Substitutions in a minibinder against a MerR family regulator

The target is a MerR family transcriptional regulator from Nocardia.

Target sequence: MRIGELAERAGTSTRTIRYYEQHGLVRPGRSANGYRVFDEQELEIVRKIRALLELGFDLVDARPFVTCLRSGHRSGDECPESVESLQAKLAEIDEAIDKLSTARQQLSARIRAVADTPPKCEFSL

Starting binder sequence: SPELQREFERLIDELFAIVLKGSQDAAEAKRRGDEALRRRYKAEFLRRFFSKAGEARAVMRALGSPKAAEDVAAAERLGRSAIEEFN

Modelled complex:
């Protein structure tokens, strides 16, 4: 397929695909006429990169997953470097959840303290 | 408006070029191990990226095109990724 069809099928733009190519993540083949052509593996790679970016990975972090897919693995998650990257992202998310949980508990306590303290009525002054 | 569409195409192409240059500069500063260069390149990238993104968003809003909005969102996501490459 050519870059326009790849972008449409991947649900992205041709500019985004060119950016991935410039990073060495996506690799066009050539047709007999010299056109840049992309196969189903490149479509799978583009879809994988998009999914990783949506999970909060950086584009550099997507590289182990792309390498894993090109080695013939089905999802790109199976390789040791991919597993390490998933584990690191999970740890980041767990830390963020802990911080948000603490903030939620602090806000809840402040709201309860207000509810337990009668309003200070300025009108009585 | 064909004129607004041409302006958007110019701005969005420039925005993607800025993001690519930022990523290349981050890699160069890392290869050289040069902290002062990294800080300078990061500051130059942040200024150019947010300035150009603001221009592109303004034209995108005037166009009202879902396709223009998708292009800006993609550029901004990749721009945030490039910021992290400086870290």
């Amino acid at each position: 397929m050519r870059i326009g069809e790849l972008a449409e099928r991947a649900g992205t733009s041709t500019r985004t695909i060119r950016y991935y190519e410039q990073h060495g993540l996506v690799r066009p083949g050539r047709s007999a006429n010299g056109y840049r052509v992309f196969d189903e593996q490149e479509l799978e790679i583009v879809r994988k990169i998009r999914a990783l970016l949506e999970l909060g990975f950086d584009l550099v972090d997507a590289r182990p997953f792309v390498t894993c897919l090109r080695s013939g693995h089905r999802s790109g998650d199976e390789c040791p470097e991919s597993v390490e990257s998933l584990q690191a992202k999970l740890a980041e998310i767990d830390e963020a959840i802990d911080k948000l949980s603490t903030a939620r508990q602090q806000l809840s306590a402040r709201i309860r303290a207000v509810a337990d303290t009668p309003p200070k009525c300025e009108f009585s002054l | 408006s064909p004129e607004l569409q041409r302006e958007f195409e110019r701005l969005i192409d420039e925005l993607f070029a800025i993001v690519l240059k930022g990523s290349q500069d981050a890699a160069e500063a890392k290869r050289r191990g040069d902290e002062a260069l990294r800080r300078r390149y990061k500051a130059e990238f942040l200024r150019r990226f947010f300035s150009k993104a603001g221009e592109a968003r303004a034209v995108m809003r005037a166009l009202g095109s879902p396709k223009a909005a998708e292009d800006v969102a993609a550029a901004e996501r990749l721009g945030r990724s490039a910021i992290e490459e400086f870290n």

Every structure here, and every verdict on whether binding rises, falls or holds, is computed rather than measured.

1. Problem: Is there any binding penalty from Phe16→Gln and Leu78→Ile in the starting binder? Solution: Yes, a large predicted penalty. Phe16, on the binder's first helix, originally rests against target Arg15, and Leu78, on its third helix, against target Tyr19. The new design cannot be placed reliably on the target. Lost nonpolar packing is a plausible cause, but neither substitution can be blamed alone. We keep the starting binder.

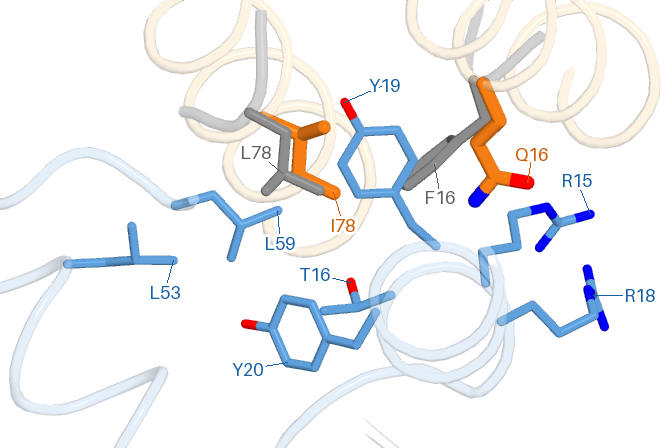
Phe16→Gln and Leu78→Ile are laid onto the earlier pose near target Arg15 and Tyr19, with old side chains gray, new ones orange and target residues blue. Here and below, any dashes link polar atoms that lie close in one sampled model; the discussion ignores those that don't recur across predictions.

2. Problem: Hypothetically, would Glu84→Asn make this binder worse or better at binding? Solution: Better, by prediction. On the third helix, Glu84 only grazes Asp58 in a target loop, whereas Asn84 lies against it and forms a hydrogen bond. A neutral amide probably suits this acidic neighbor better than a second negative charge does. Binder Phe16 also gains contact with target Tyr19. We carry Asn84 forward.

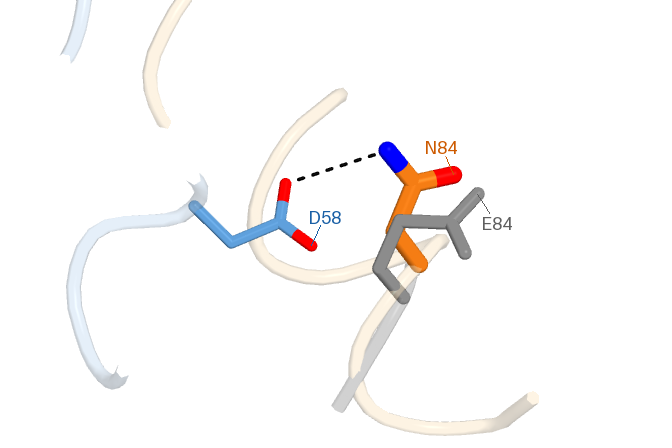
Glu84→Asn is shown beside target Asp58.

3. Problem: Is binding lost with Glu9→Lys? Solution: Yes, predicted binding declines sharply. Glu9, on the first helix, forms a salt bridge with target Arg15, and with lysine there no dependable complex emerges. Reversing the charge likely turns attraction into repulsion. Glu9 stays.

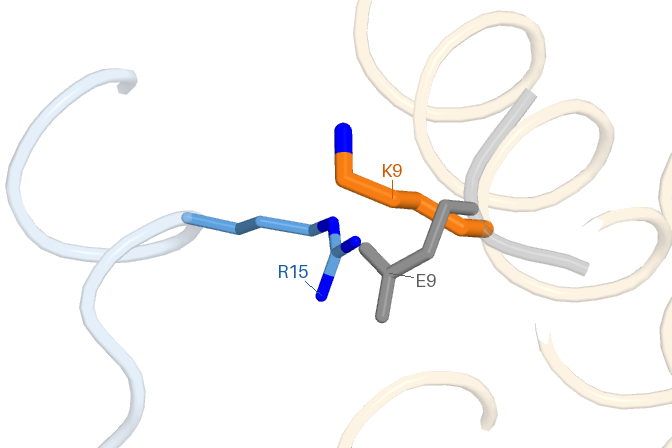
Glu9→Lys is shown with target Arg15.

4. Problem: Could you tell me whether Glu70→Arg with Ala74→Asp tends to improve or spoil binding? Solution: The pair is predicted to improve it greatly. In the best design so far, these third-helix positions do little: Glu70 has no steady partner, and Ala74 just brushes target Thr16. Now Arg70 lies against target Gly11 and Thr12 and hydrogen-bonds to the Thr12 backbone, while Asp74 also hydrogen-bonds to Thr12. Elsewhere, binder Phe16 trades target Tyr19 for Thr16, and binder Leu78 reaches target Leu59. The pair seems to secure a previously unused polar loop, though we cannot divide the credit. Both are carried forward.

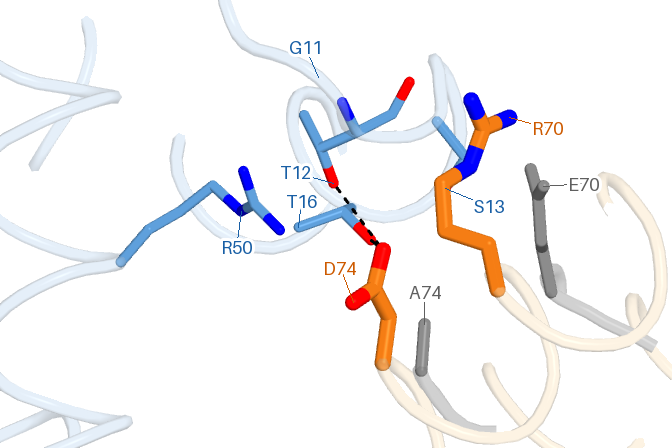
Glu70→Arg and Ala74→Asp are shown with target Gly11, Thr12, Thr16 and Arg50.

5. Problem: Any binding penalty from Glu9→Asp? Solution: Yes, a penalty is predicted. Both acids form a salt bridge with target Arg15, so the contacts alone do not explain it. Perhaps aspartate, one carbon shorter, reaches the arginine with poorer geometry. We keep Glu9.

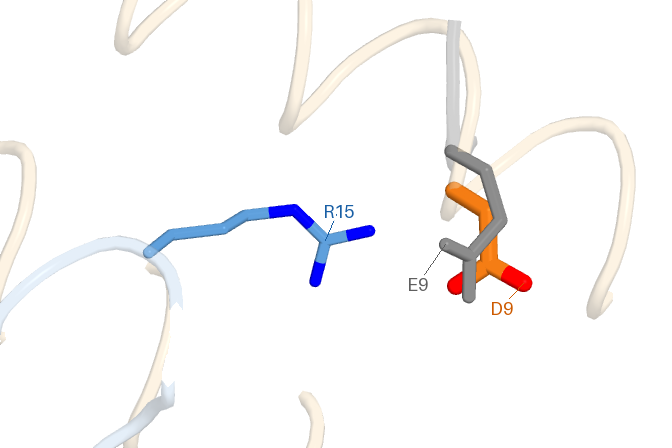
Glu9→Asp is shown beside target Arg15.

6. Problem: Would Glu85→Leu make binding worse or better? Solution: Much worse, in the prediction. Glu85, near the end of the third helix, only skims target His23 and Val60, while leucine settles against Val60. That added nonpolar contact does not account for the decline, and it reminds us that closer contact need not mean a better design. Glu85 stays.

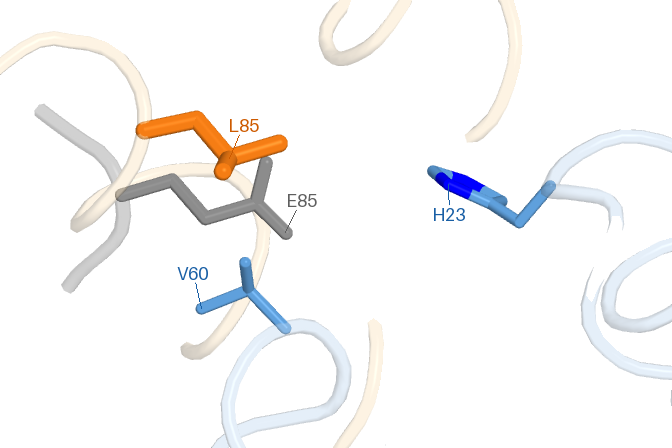
Glu85→Leu is shown with target His23 and Val60.

7. Problem: Is binding lost with Phe16→Trp and Asp74→Thr? Solution: Yes, computed binding falls steeply. Tryptophan keeps phenylalanine's contacts with target Arg15 and Thr16 and adds Tyr19. Thr74 touches target Thr16 but gives up aspartate's hydrogen bond to Thr12. Binder Leu78 gains target Leu53, while binder Ile12 and Arg70 lose their packing against target Arg15 and Thr12, respectively. The larger ring may displace its neighbors, the missing hydrogen bond may matter, or both. Neither substitution is kept.

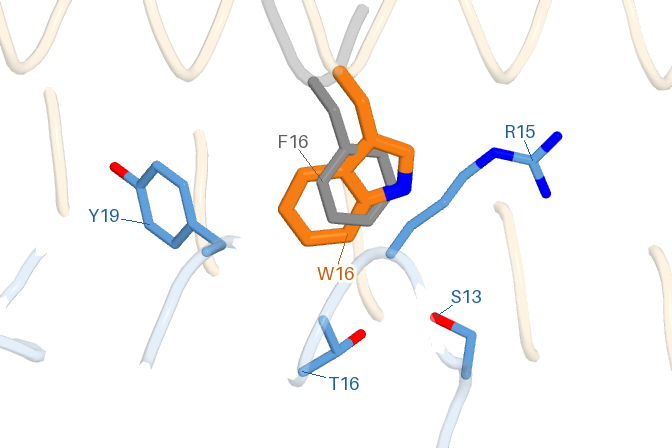
Phe16→Trp is shown among target Arg15, Thr16 and Tyr19.

8. Problem: Would you say that Phe16→Asp with Asp74→Ser tends to improve or spoil binding? Solution: It is expected to spoil it badly. In the best design so far, Phe16 covers target Arg15 and Thr16, and Asp74 hydrogen-bonds to target Thr12. The new design has no trustworthy placement from which to read contacts. An acid near Arg15 may sound attractive, but any benefit apparently fails to offset removing the ring and shortening residue 74. We keep neither.

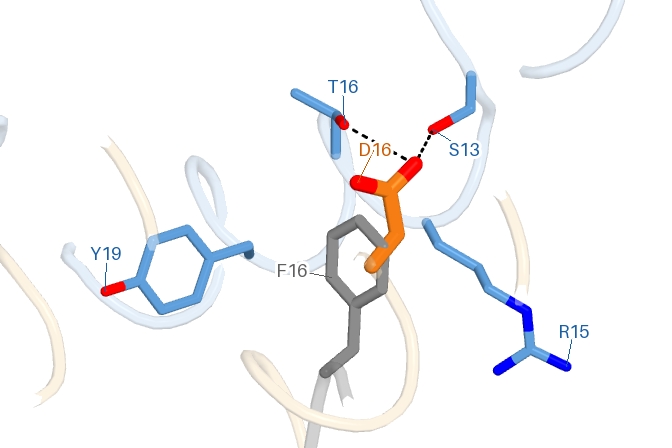
Phe16→Asp is shown with target Arg15, Thr16 and Tyr19.

9. Problem: Does Glu85→Asn carry any binding penalty? Solution: Yes, a heavy one is predicted. Glutamate lightly touches target His23 and Val60, and asparagine is just as marginal against target Asp58 and Val60, so the contacts offer little explanation. Since leucine and asparagine both remove a negative charge, that charge may matter, through longer-range attraction or the stability of the binder itself. Glu85 stays.

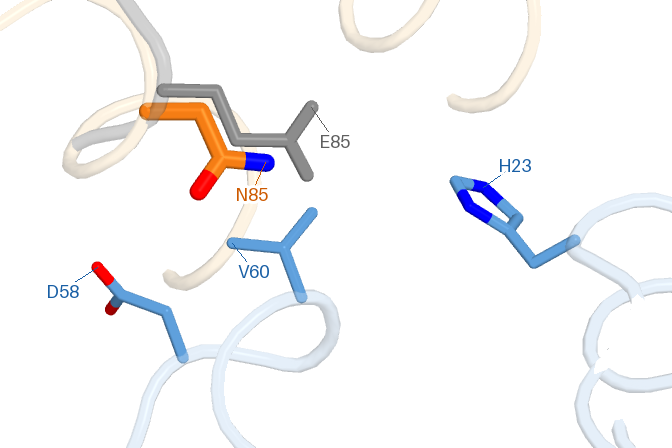
Glu85→Asn is shown near target His23, Asp58 and Val60.

10. Problem: Suppose we make Arg70→Lys: is binding worse or better? Solution: Worse, as modelled. Lysine still touches target Thr12 but loses arginine's hydrogen bond to that backbone and its contact with Gly11. Binder Phe16 also parts from target Thr16, and binder Leu78 from target Leu59. The charge is unchanged, which suggests that arginine's broad tip, rich in hydrogen-bond donors, is what suits this loop. We keep Arg70.

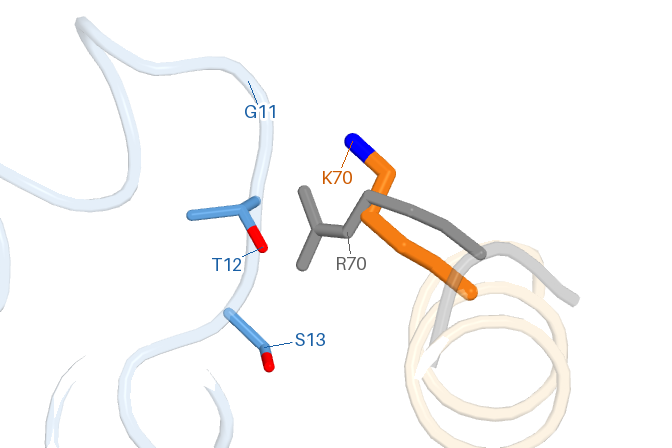
Arg70→Lys is shown beside target Gly11, Thr12 and Ser13.

11. Problem: Do we lose binding with Phe16→Trp and Val19→Tyr? Solution: Yes, predicted binding drops greatly. Beforehand, Phe16 meets target Arg15 and Thr16, and Val19, a turn along the first helix, meets target Tyr19. Afterward, the binder's position is uncertain. Two enlarged side chains may crowd the target helix, although their effects cannot be separated. Both are set aside.

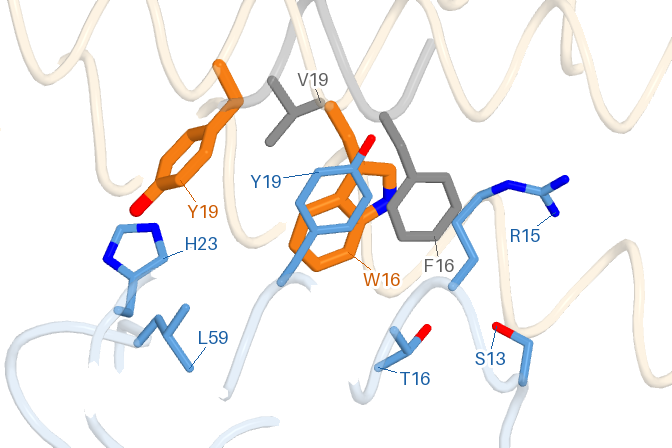
Phe16→Trp and Val19→Tyr are shown with target Arg15, Thr16, Tyr19 and His23.

12. Problem: Can you tell me whether Phe16→Ile tends to improve or spoil binding? Solution: It is predicted to spoil it severely. Phenylalanine's fit against target Arg15 and Thr16 gives way to a design with no reliable bound arrangement. Here position 16 changes alone, so we can assign the effect to it. Isoleucine is also hydrophobic, which suggests that the site needs the flat shape and reach of the ring. Phe16 stays.

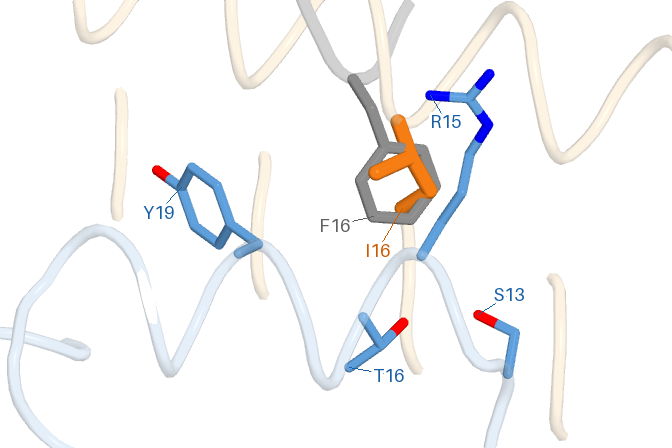
Phe16→Ile is shown among target Arg15, Thr16 and Tyr19.

13. Problem: Any binding penalty from Asp74→Glu? Solution: None is predicted, and no bonus either. Glutamate preserves aspartate's hydrogen bond to target Thr12, packs against that residue, and adds a hydrogen bond to target Thr16 and a salt bridge with Arg50. The cost of ordering a longer, more flexible side chain may cancel these gains. The best design so far retains Asp74.

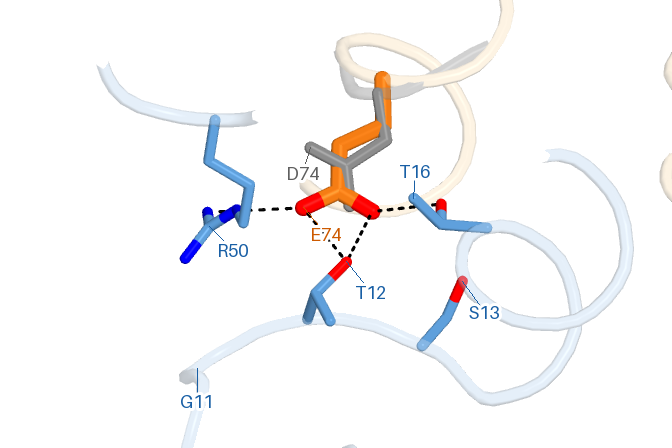
Asp74→Glu is shown with target Thr12, Thr16 and Arg50.

14. Problem: Hypothetically, would Ile12→Gln make binding worse or better? Solution: Better, according to the prediction. Both side chains lean on target Arg15 from the first helix. With glutamine, binder Glu9 gains a backbone hydrogen bond with Arg15, and binder Phe16 regains target Tyr19. A polar, flexible neighbor may let the charged arginine and the residues around it settle more comfortably. We carry Gln12 forward.

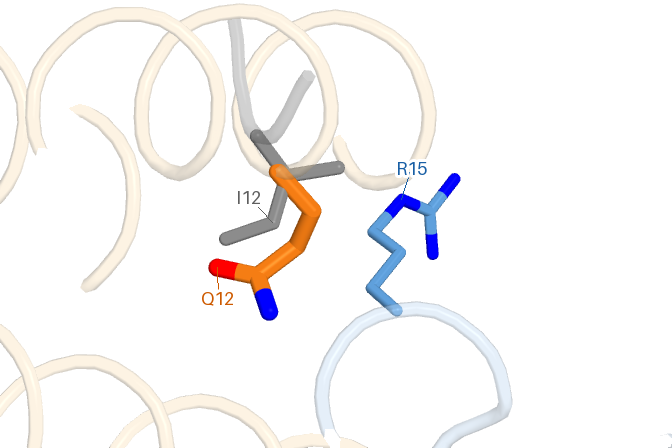
Ile12→Gln is shown beside target Arg15.

15. Problem: Is binding lost with Arg77→Leu and Asn84→Arg? Solution: No, it is predicted to be roughly preserved. On the third helix, Leu77 keeps arginine's contacts with target Leu53 and Glu54 while removing a positive charge near target Arg50. Arg84 leaves asparagine's partner, target Asp58, to touch Gly56 and hydrogen-bond to its backbone. Binder Asp74 gains packing against target Thr12, and binder Glu85 against Asp58 and Val60, but binder Leu20 and Leu78 lose target Gln22 and Leu59, respectively. Gains and losses may balance, and neither substitution is kept.

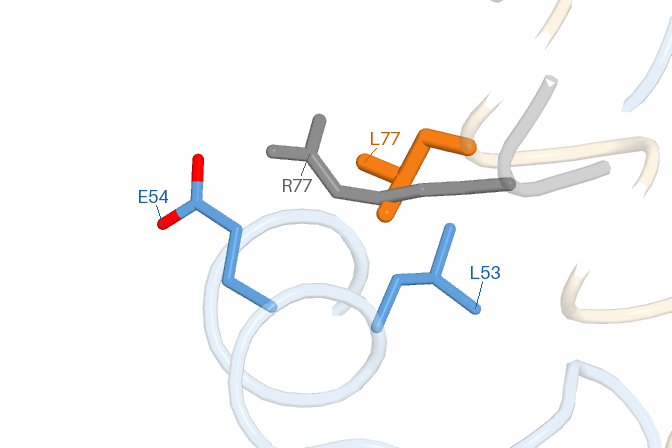
Arg77→Leu is shown with target Leu53 and Glu54.

16. Problem: Would you expect Val19→Leu to improve or spoil binding? Solution: In the prediction it seems to do neither. Either side chain rests against target Tyr19. With leucine, binder Ser23 gains a hydrogen bond to that tyrosine while binder Leu20 loses contact with it, apparently an even exchange. Val19 stays.

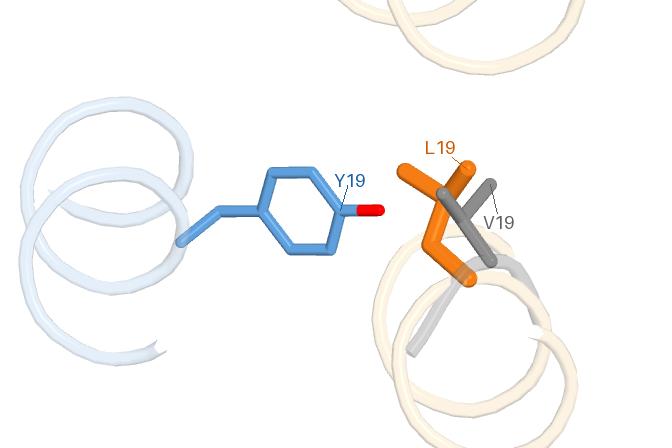
Val19→Leu is shown beside target Tyr19.

17. Problem: Is there a binding penalty from Phe16→Thr and Ser23→Thr? Solution: Yes, the computed penalty is large. In the best design so far, Phe16 spans target Arg15, Thr16 and Tyr19, and Ser23, farther along the first helix, hydrogen-bonds to target His23. The new design yields no convincing complex. Given the isoleucine result, losing the ring is the likelier cause, but Ser23→Thr is never tested alone. We keep neither.

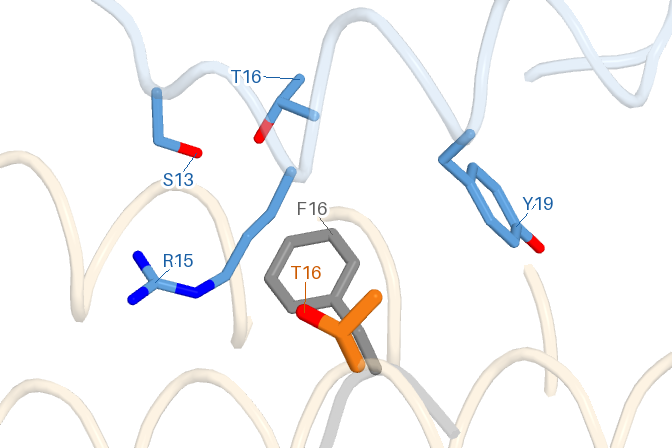
Phe16→Thr is shown with target Arg15, Thr16 and Tyr19.

18. Problem: Would Val19→Leu with Asn84→Arg make binding worse or better? Solution: Neither, as predicted. Leu19 keeps valine's contact with target Tyr19. Arg84 replaces asparagine's hydrogen bond to target Asp58 with salt bridges to Asp58 and Asp61, and lies against Asp58 and Val60. Binder Ser23 switches its hydrogen bond from target His23 to Tyr19, while binder Glu85 bonds to His23 and binder Arg70 to the target Thr12 backbone. Binder Leu20, however, loses target Tyr19 and Gln22. Since Val19→Leu alone also changes little, the salt bridges seem to add little, perhaps because water competes for the charges. Neither substitution is kept.

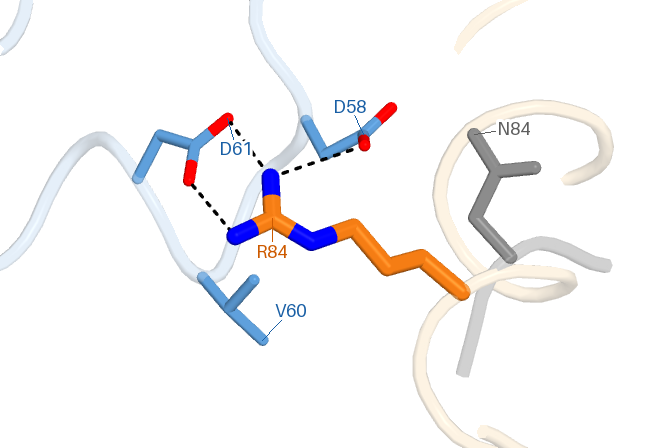
Asn84→Arg is shown with target Asp58, Val60 and Asp61.

The best design overall is design 14, which carries Ile12→Gln, Glu70→Arg, Ala74→Asp and Glu84→Asn. It is predicted to bind far better than the starting binder, and its interface is modelled with confidence.

Final binder sequence: SPELQREFERLQDELFAIVLKGSQDAAEAKRRGDEALRRRYKAEFLRRFFSKAGEARAVMRALGSPKAARDVADAERLGRSAINEFN

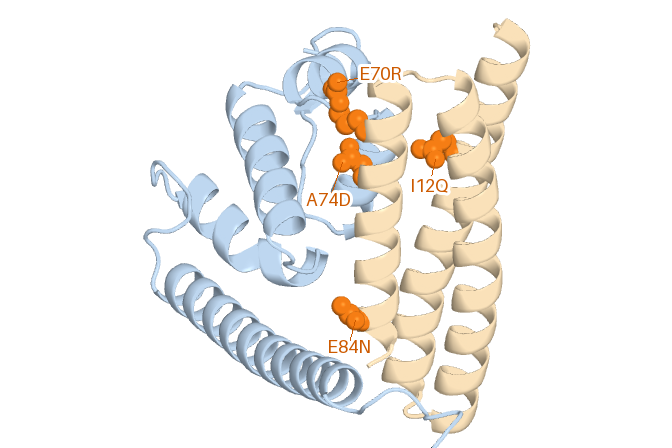
The whole final complex is shown with the target pale blue, the binder pale orange and the side chains that differ from the start as orange spheres.

What, then, does this target want from a binder? On the first helix, the predictions favor surrounding target Arg15 with salt bridges from Glu9 and Asp13, a polar Gln12, and the ring of Phe16, which also covers target Thr16 and Tyr19. Valine or leucine serves at binder position 19 against target Tyr19. Binder Leu20 and Ser23 extend the modelled interface to target Gln22 and His23, though they, like Asp13, are never varied alone.

On the third helix, the predictions favor arginine at 70 and either acid at 74, facing the target's Gly11–Thr12 loop and Arg50, with which Asp74 forms a salt bridge in the final model. Binder Arg77 lies against target Leu53 and Glu54, binder Leu78 nestles among target Thr16, Tyr19, Tyr20 and Leu59, and binder Ser81 hydrogen-bonds to the Leu59 backbone. Beside target Asp58, position 84 does better with asparagine than glutamate, and arginine appears tolerated.

The predictions argue against reversing the charge of binder Glu9 or shortening it, exchanging Arg70 for lysine, and replacing Glu85 with leucine or asparagine, however slight its contacts look. They also favor leaving Phe16 in place, since every design that replaces it, alone or with another substitution, fares far worse.